# Ranking substitutions in a nanobody against human BTAF1

The target is human TATA-binding protein-associated factor 172 (BTAF1).

Target sequence: AFLNKYKLHGILCDDMGLGKTLQSICILAGDHCHRAQEYARSKLAECMPLPSLVVCPPTLTGHWVDEVGKFCSREYLNPLHYTGPPTERIRLQHQVKRHNLIVASYDVVRNDIDFFRNIKFNYCILDEGHVIKNGKTKLSKAVKQLTANYRIILSGTPIQNNVLELWSLFDFLMPG

Starting nanobody, numbered sequentially rather than by an antibody scheme: EVQLVESGGGLVKPGGSLRLSCAASYYTFSDFAMAWFRQAPGKEREFVSAIWYGGDTTYADSVKGRFTISRDNAKNSLYLQMNSLRAEDTAVYYCATGSYIVPWQEGVEAFDYWGQGTLVTVSS

A model of the two together, with the target as the first chain:
Amino acid sequence: AFLNKYKLHGILCDDMGLGKTLQSICILAGDHCHRAQEYARSKLAECMPLPSLVVCPPTLTGHWVDEVGKFCSREYLNPLHYTGPPTERIRLQHQVKRHNLIVASYDVVRNDIDFFRNIKFNYCILDEGHVIKNGKTKLSKAVKQLTANYRIILSGTPIQNNVLELWSLFDFLMPG
Amino acid sequence: EVQLVESGGGLVKPGGSLRLSCAASYYTFSDFAMAWFRQAPGKEREFVSAIWYGGDTTYADSVKGRFTISRDNAKNSLYLQMNSLRAEDTAVYYCATGSYIVPWQEGVEAFDYWGQGTLVTVSS
């Protein structure tokens, strides 16, 4: 909530035993609901709904989709599981407008970055975001092309004291 | 309310050039994908070109190499430079945009807001 008000970006660590996934789902659902209500009332272009993106390891994409379905009505968050071989992903691209949340793995986002960089997102959430700690990798360079109103990194481990790792994470949070 | 106004149409001989403009009334013009469509008499509206949110451009096969789409975010304007015009380019040209535009989706149904159009006639 605090990060939303100032278009701030942040790193969310689970130091209280609360589920980072659940916290993220609550932030997404609340903001998407608020924007939808404002657009319905005002019809202003700046209030129009934008999709959000969750990027996570491939083993976690199904979990994210399941957790959203478990905790949210589809009227608040309607996730698209963006996965599969290239031909299936092209088919899924035709369905994206029916959903307000896309869930994809890091490798899939990297491979399809031309598609993803051409969408403006409301939230871009990097689950297990330490994977971009090396700013020189193709993965890190691809992820930094994403554009969103709000950018969040979820990590189960504290950020290490390596200056280059901090710099890479910070570069994503503060694109320039 | 989103308003789109096209201009720059007219009569031109084959092989000639025209530059179409589309002015948009947005606070954040750069937040939207923009496209040109055209409709010849008796035909359905068809895709011509788009500039997508990230700056990538696409063109219908029939206009590649002859038409160039561009935009000026400071002026909230979209342009279509049309070179080497042919009789089959005769149509009403429309500028289009929308709130949540999915990249590479070039159908009429992909766009929410439309201008009134500007007529281009290519005739000897």

All structures and binding effects described here are computed, and none has been measured.

## Tyrosine 26 to serine

Tyr26, in the nanobody's CDR1, has no stable contact with the target. Substituting serine is predicted to leave complex formation essentially unaffected.

Ser26 only grazes target Ala45. Other contacts shift, with nanobody Glu1 gaining a backbone hydrogen bond to target Lys43, but no net advantage emerges. The starting design remains the parent, the best design so far, on which the next candidate is built.

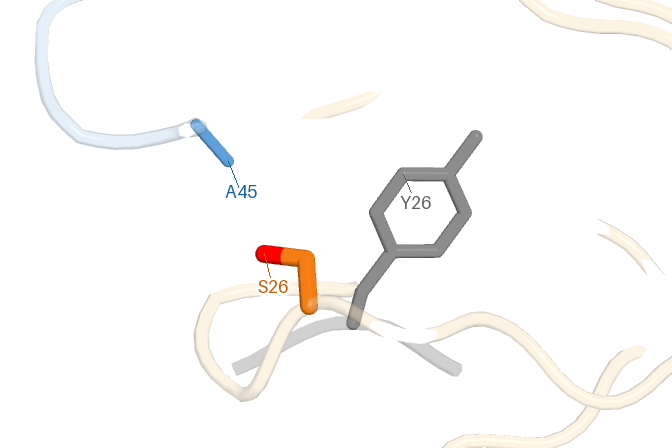
Tyrosine 26 (gray, old) to serine (orange, new), with target Ala45 in blue. Only one of the repeated predictions is pictured each time, with dashes for its possible hydrogen bonds; some don't hold up in repeat predictions, and the text doesn't count them.

## Valine 102 to tyrosine

Val102, in CDR3, rests against target Val96, Lys97 and Phe115. For the tyrosine variant, the predicted strength of binding probably shrinks.

Tyr102 reaches target Pro51 and Ile119 and hydrogen-bonds to the backbone of His99, but loses Phe115. Nearby, nanobody Tyr100 trades its hold on target Lys97 for Pro49 and Leu50. This rearrangement may cost more than the larger ring gains. The parent stays.

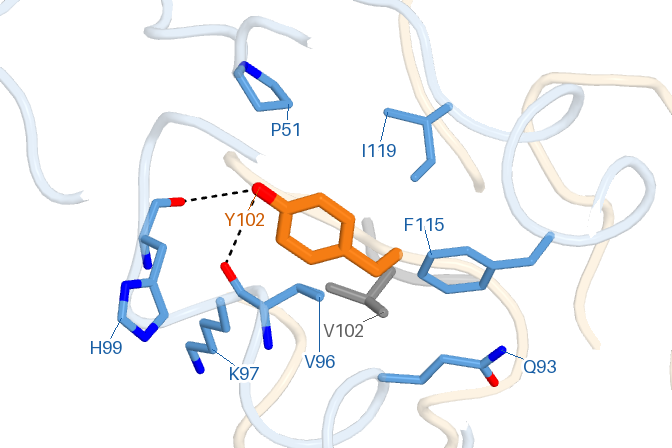
Valine 102 to tyrosine, with target Pro51, Val96, Lys97, His99, Phe115 and Ile119.

## Tyrosine 26 to glycine

This candidate removes the side chain of nanobody Tyr26, which has no lasting partner on the target. With glycine here, binding is predicted to be better.

Gly26 merely brushes target Ala45, so contacts do not explain the gain. Since serine brings no benefit, glycine's backbone freedom is a likelier cause than the loss of bulk. This candidate becomes the parent.

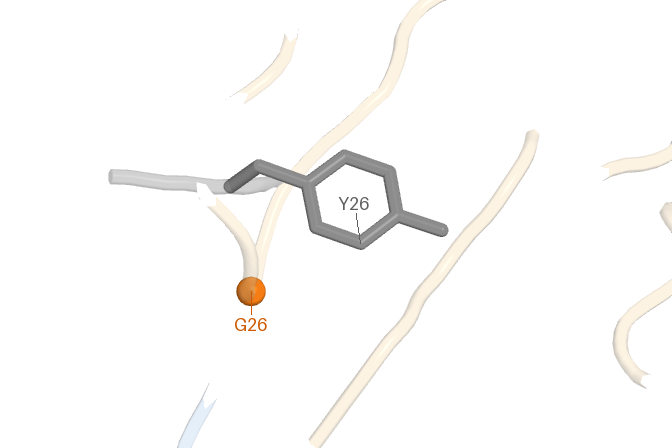
Tyrosine 26 to glycine, with the old nanobody overlaid on the new pose.

## Valine 102 to tyrosine, alongside Gly26

Nanobody Val102 still touches target Val96, Lys97 and Phe115. In this parent, substituting tyrosine is predicted to strongly favor complex formation.

Tyr102 again hydrogen-bonds to the backbone of target His99, but now keeps Phe115 and reaches Ile102 as well as Pro51 and Ile119. CDR2 also gains backbone hydrogen bonds to target Asn118. The ring appears to fill a hydrophobic pocket while satisfying a polar backbone group.

Only Gly26 distinguishes this candidate from the earlier Tyr102 variant, so a substitution's value can depend on another loop, although the contacts do not show how. Tyr102 is carried forward.

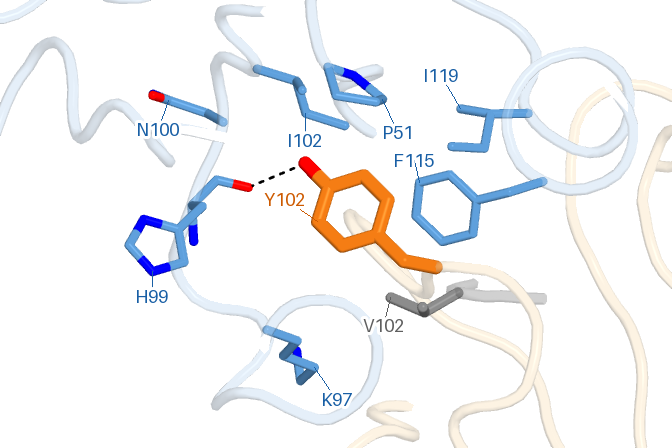
Valine 102 to tyrosine, with target Pro51, His99, Ile102, Phe115 and Ile119.

## Tyrosine 27 to valine and aspartate 56 to asparagine

Tyr27, in CDR1, lies against target Met48. Asp56, in CDR2, forms a salt bridge with target Arg117 and hydrogen-bonds to Asn118, while sitting near the like-charged Asp114. For the Val27 and Asn56 variant, computed binding strength falls sharply.

No reliable pose emerges. Asparagine would relieve any repulsion but forfeit the salt bridge, and valine offers less packing surface than tyrosine. Either substitution could be responsible, and neither is kept.

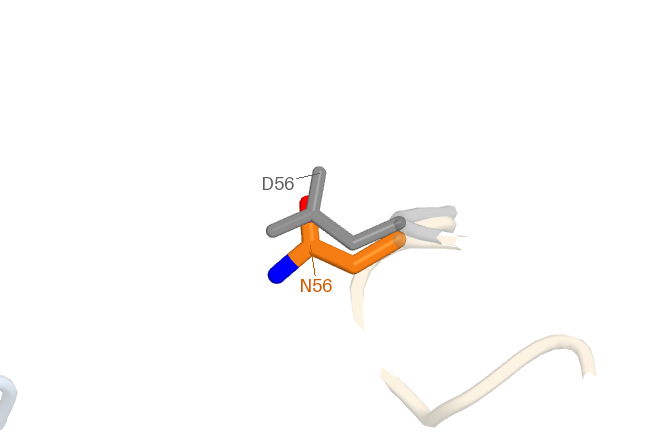
Aspartate 56 to asparagine, with the old nanobody overlaid on the new pose.

## Proline 103 to tyrosine

Pro103, in CDR3, nestles against target Phe115, Asn118 and Ile119. If it becomes tyrosine, binding is expected to be far poorer.

The modelled complex is too uncertain to yield contacts. Proline is compact and restricts the backbone, so tyrosine may crowd this site or loosen the loop. The parent keeps Pro103.

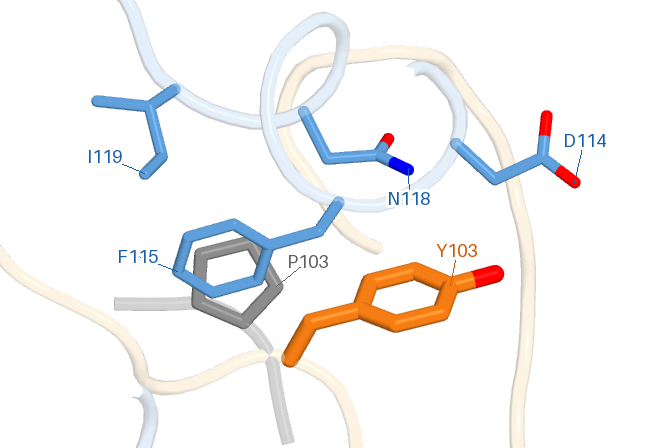
Proline 103 to tyrosine, with target Asp114, Phe115, Asn118 and Ile119.

## Tyrosine 27 to leucine and tyrosine 100 to methionine

Nanobody Tyr27 touches target Met48, while Tyr100, in CDR3, covers target Pro49, Leu50, Pro51 and Asn100. Introducing leucine and methionine, respectively, is predicted to strongly disfavor complex formation.

Leu27 only skims target Ala45, and Met100 retains just the prolines. New contacts elsewhere with target Ala45 and Met48 do not compensate. Flat rings often stack well on proline and methionine, which may explain the loss, though the two effects cannot be separated. The parent is unchanged.

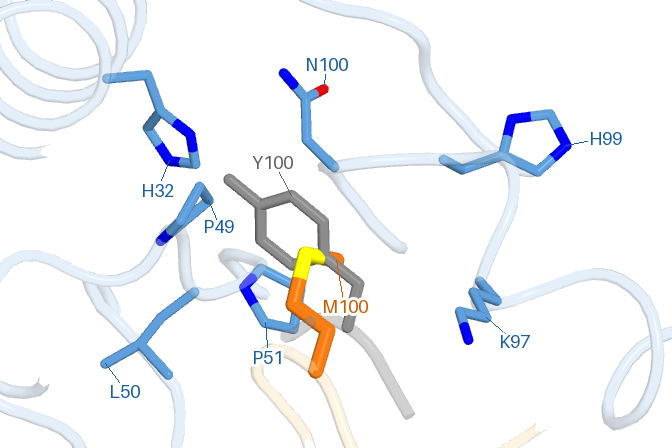
Tyrosine 100 to methionine, with target Pro49, Leu50, Pro51 and Asn100.

## Glutamine 105 to asparagine

Gln105, in CDR3, hydrogen-bonds to the backbone of target Gln95. For the asparagine variant, predicted binding strength drops steeply.

The nanobody cannot be placed with confidence. Asparagine carries the same amide on a side chain one carbon shorter, which suggests that reach matters here. Gln105 stays.

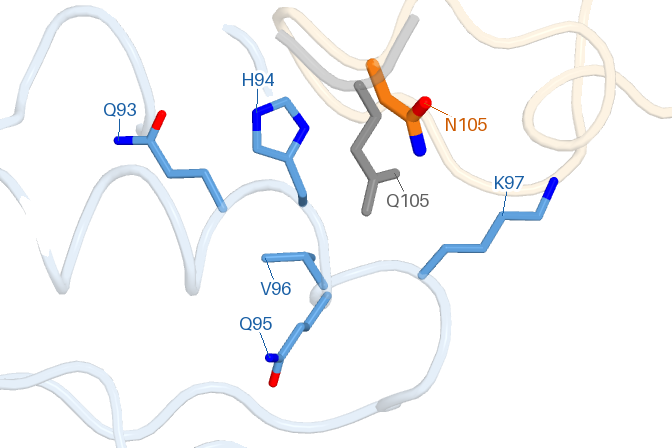
Glutamine 105 to asparagine, with target Gln93 through Lys97.

## Tyrosine 53 to alanine and tyrosine 113 to methionine

Tyr53, in CDR2, contacts target Asn118, Ile119, Lys120 and Thr147. Tyr113, in CDR3, touches target Met48 and hydrogen-bonds to Tyr39. If they become alanine and methionine, respectively, binding is predicted to be poorer.

Ala53 preserves a backbone hydrogen bond to target Asn118 but loses Thr147, and Met113 keeps target Met48 but loses Tyr39. Nanobody Asp31 also parts from target Lys120. These losses plausibly add up, though neither substitution is tested alone. Both tyrosines stay.

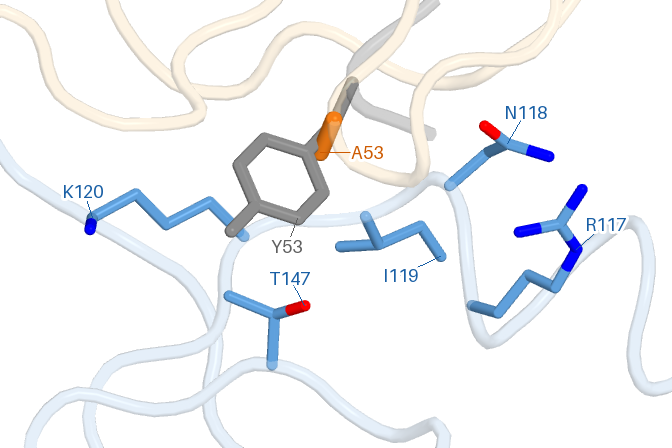
Tyrosine 53 to alanine, with target Asn118, Ile119, Lys120 and Thr147.

## Tyrosine 27 to phenylalanine and phenylalanine 32 to tyrosine

In CDR1, Tyr27 meets target Met48, and Phe32 lies along target Met48, Pro49 and Leu50. Removing the hydroxyl from the first ring and adding one to the second is predicted to favor complex formation.

Phe27 still rests on target Met48, while Tyr32 gains hydrogen bonds to the backbone of target Met48 and Pro49. Nanobody Trp104 shifts from target Phe115 to Asp114 and Asn118. Adding hydrogen bonds while keeping both rings is a plausible benefit, but the credit belongs to the pair. Both substitutions enter the parent.

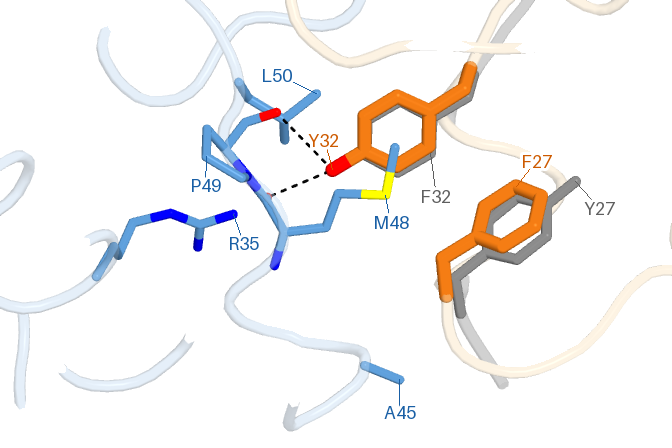
Tyrosine 27 to phenylalanine and phenylalanine 32 to tyrosine, with target Met48, Pro49 and Leu50.

## Aspartate 31 to isoleucine

Asp31, in CDR1, leans on target Lys120 and forms a salt bridge with it. For the isoleucine variant, modelled binding strength shrinks greatly.

There is no dependable pose to inspect. A branched, hydrophobic side chain may be a poor neighbor for the charged lysine. The parent keeps Asp31.

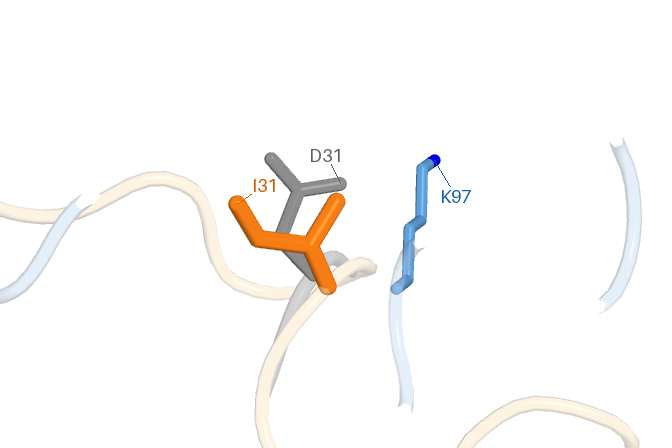
Aspartate 31 to isoleucine, with the old nanobody overlaid on the new pose and target Lys97 shown.

## Alanine 110 to tyrosine

Ala110, in CDR3, makes only glancing contact with target Val96 and Arg98. If tyrosine replaces it, binding is expected to be poorer.

Tyr110 hydrogen-bonds to the backbone of target His94 and engages Lys97. However, nanobody Gln105 loses its packing against target His94, and Trp104 loses target Asp114. The larger residue may win its contacts by displacing more useful ones. Ala110 stays.

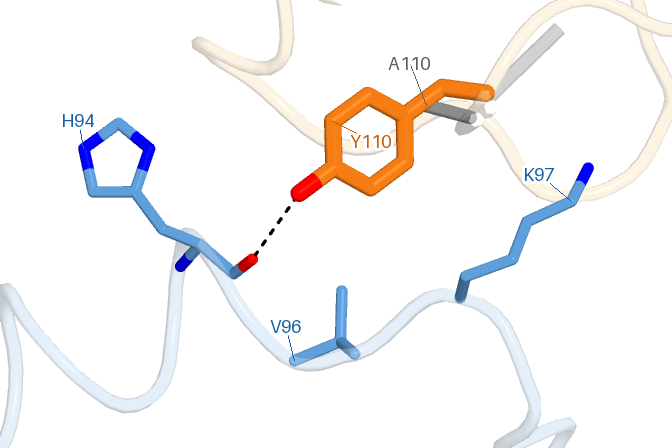
Alanine 110 to tyrosine, with target His94, Val96 and Lys97.

## Tyrosine 32 to phenylalanine and glutamine 105 to tyrosine

Both nanobody residues hydrogen-bond to the target's backbone, Tyr32 at Met48 and Pro49, and Gln105 at Gln93 and Gln95. Substituting phenylalanine and tyrosine, respectively, is predicted to heavily disfavor complex formation.

No trustworthy pose results. Earlier parents tolerate Phe32, whereas asparagine at 105 fares badly, so losing the glutamine is the stronger suspect, though this pair cannot prove it. Neither substitution is kept.

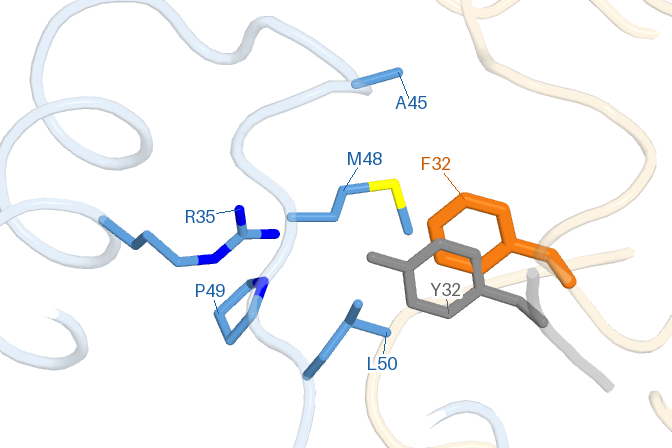
Tyrosine 32 to phenylalanine, with target Met48, Pro49 and Leu50.

## Aspartate 31 to asparagine

This candidate neutralizes nanobody Asp31, the salt-bridge partner of target Lys120. For the asparagine variant, predicted binding strength persists at about the parent's level.

Asn31 still touches target Lys120 without the salt bridge, and nanobody Tyr102 adds contacts with target Val96 and Lys97. Set beside the isoleucine result, this suggests that polarity and shape matter more than charge. With no clear gain, the parent stays.

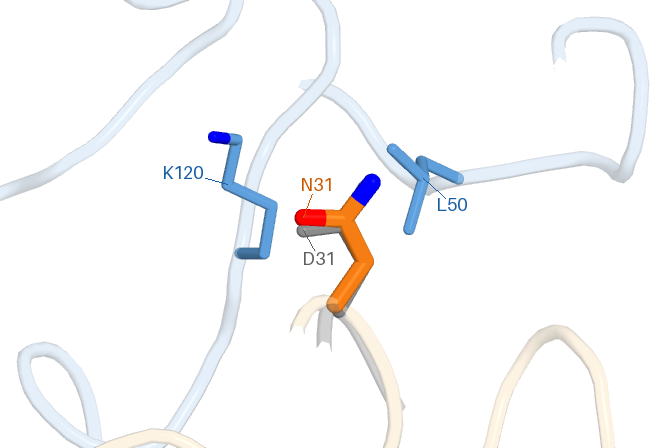
Aspartate 31 to asparagine, with target Leu50 and Lys120.

## The combined substitutions and what BTAF1 favors

The best design combines tyrosine 26 to glycine, tyrosine 27 to phenylalanine, phenylalanine 32 to tyrosine and valine 102 to tyrosine. It is predicted to bind far better than the starting nanobody, through a confidently modelled interface.

Final sequence: EVQLVESGGGLVKPGGSLRLSCAASGFTFSDYAMAWFRQAPGKEREFVSAIWYGGDTTYADSVKGRFTISRDNAKNSLYLQMNSLRAEDTAVYYCATGSYIYPWQEGVEAFDYWGQGTLVTVSS

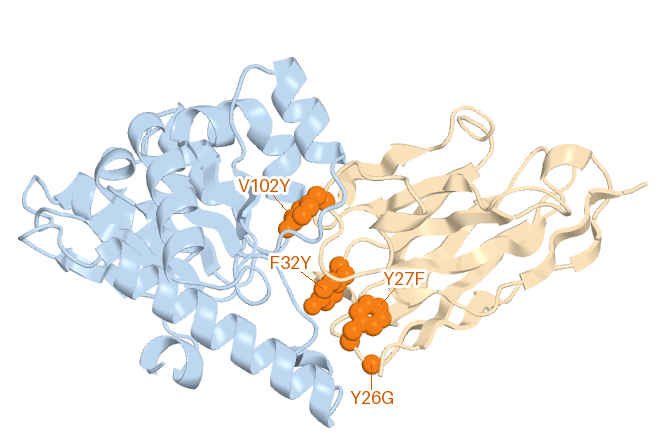
The final complex, with the target pale blue, the nanobody pale orange and the substituted side chains as orange spheres.

The predictions favor aromatic rings at nanobody positions 27, 32 and 100, along target Met48 to Pro51, with Tyr32 also bonding to the backbone. They favor Tyr102 in the pocket lined by target Pro51, Ile102, Phe115 and Ile119, provided glycine occupies nanobody position 26. Around target Asn118, the preferred design keeps a compact Pro103, an aromatic Tyr53 and an acidic Asp56 facing target Arg117. The evidence for nanobody positions 27, 32, 53, 56 and 100 comes only from paired substitutions.

At the polar contacts, the predictions favor glutamine's long amide at nanobody position 105 and aspartate or asparagine at 31, beside target Lys120. They argue against shortening Gln105, placing a hydrophobic residue at 31, trading interface rings for aliphatic side chains, or introducing a bulky tyrosine at 103 or 110.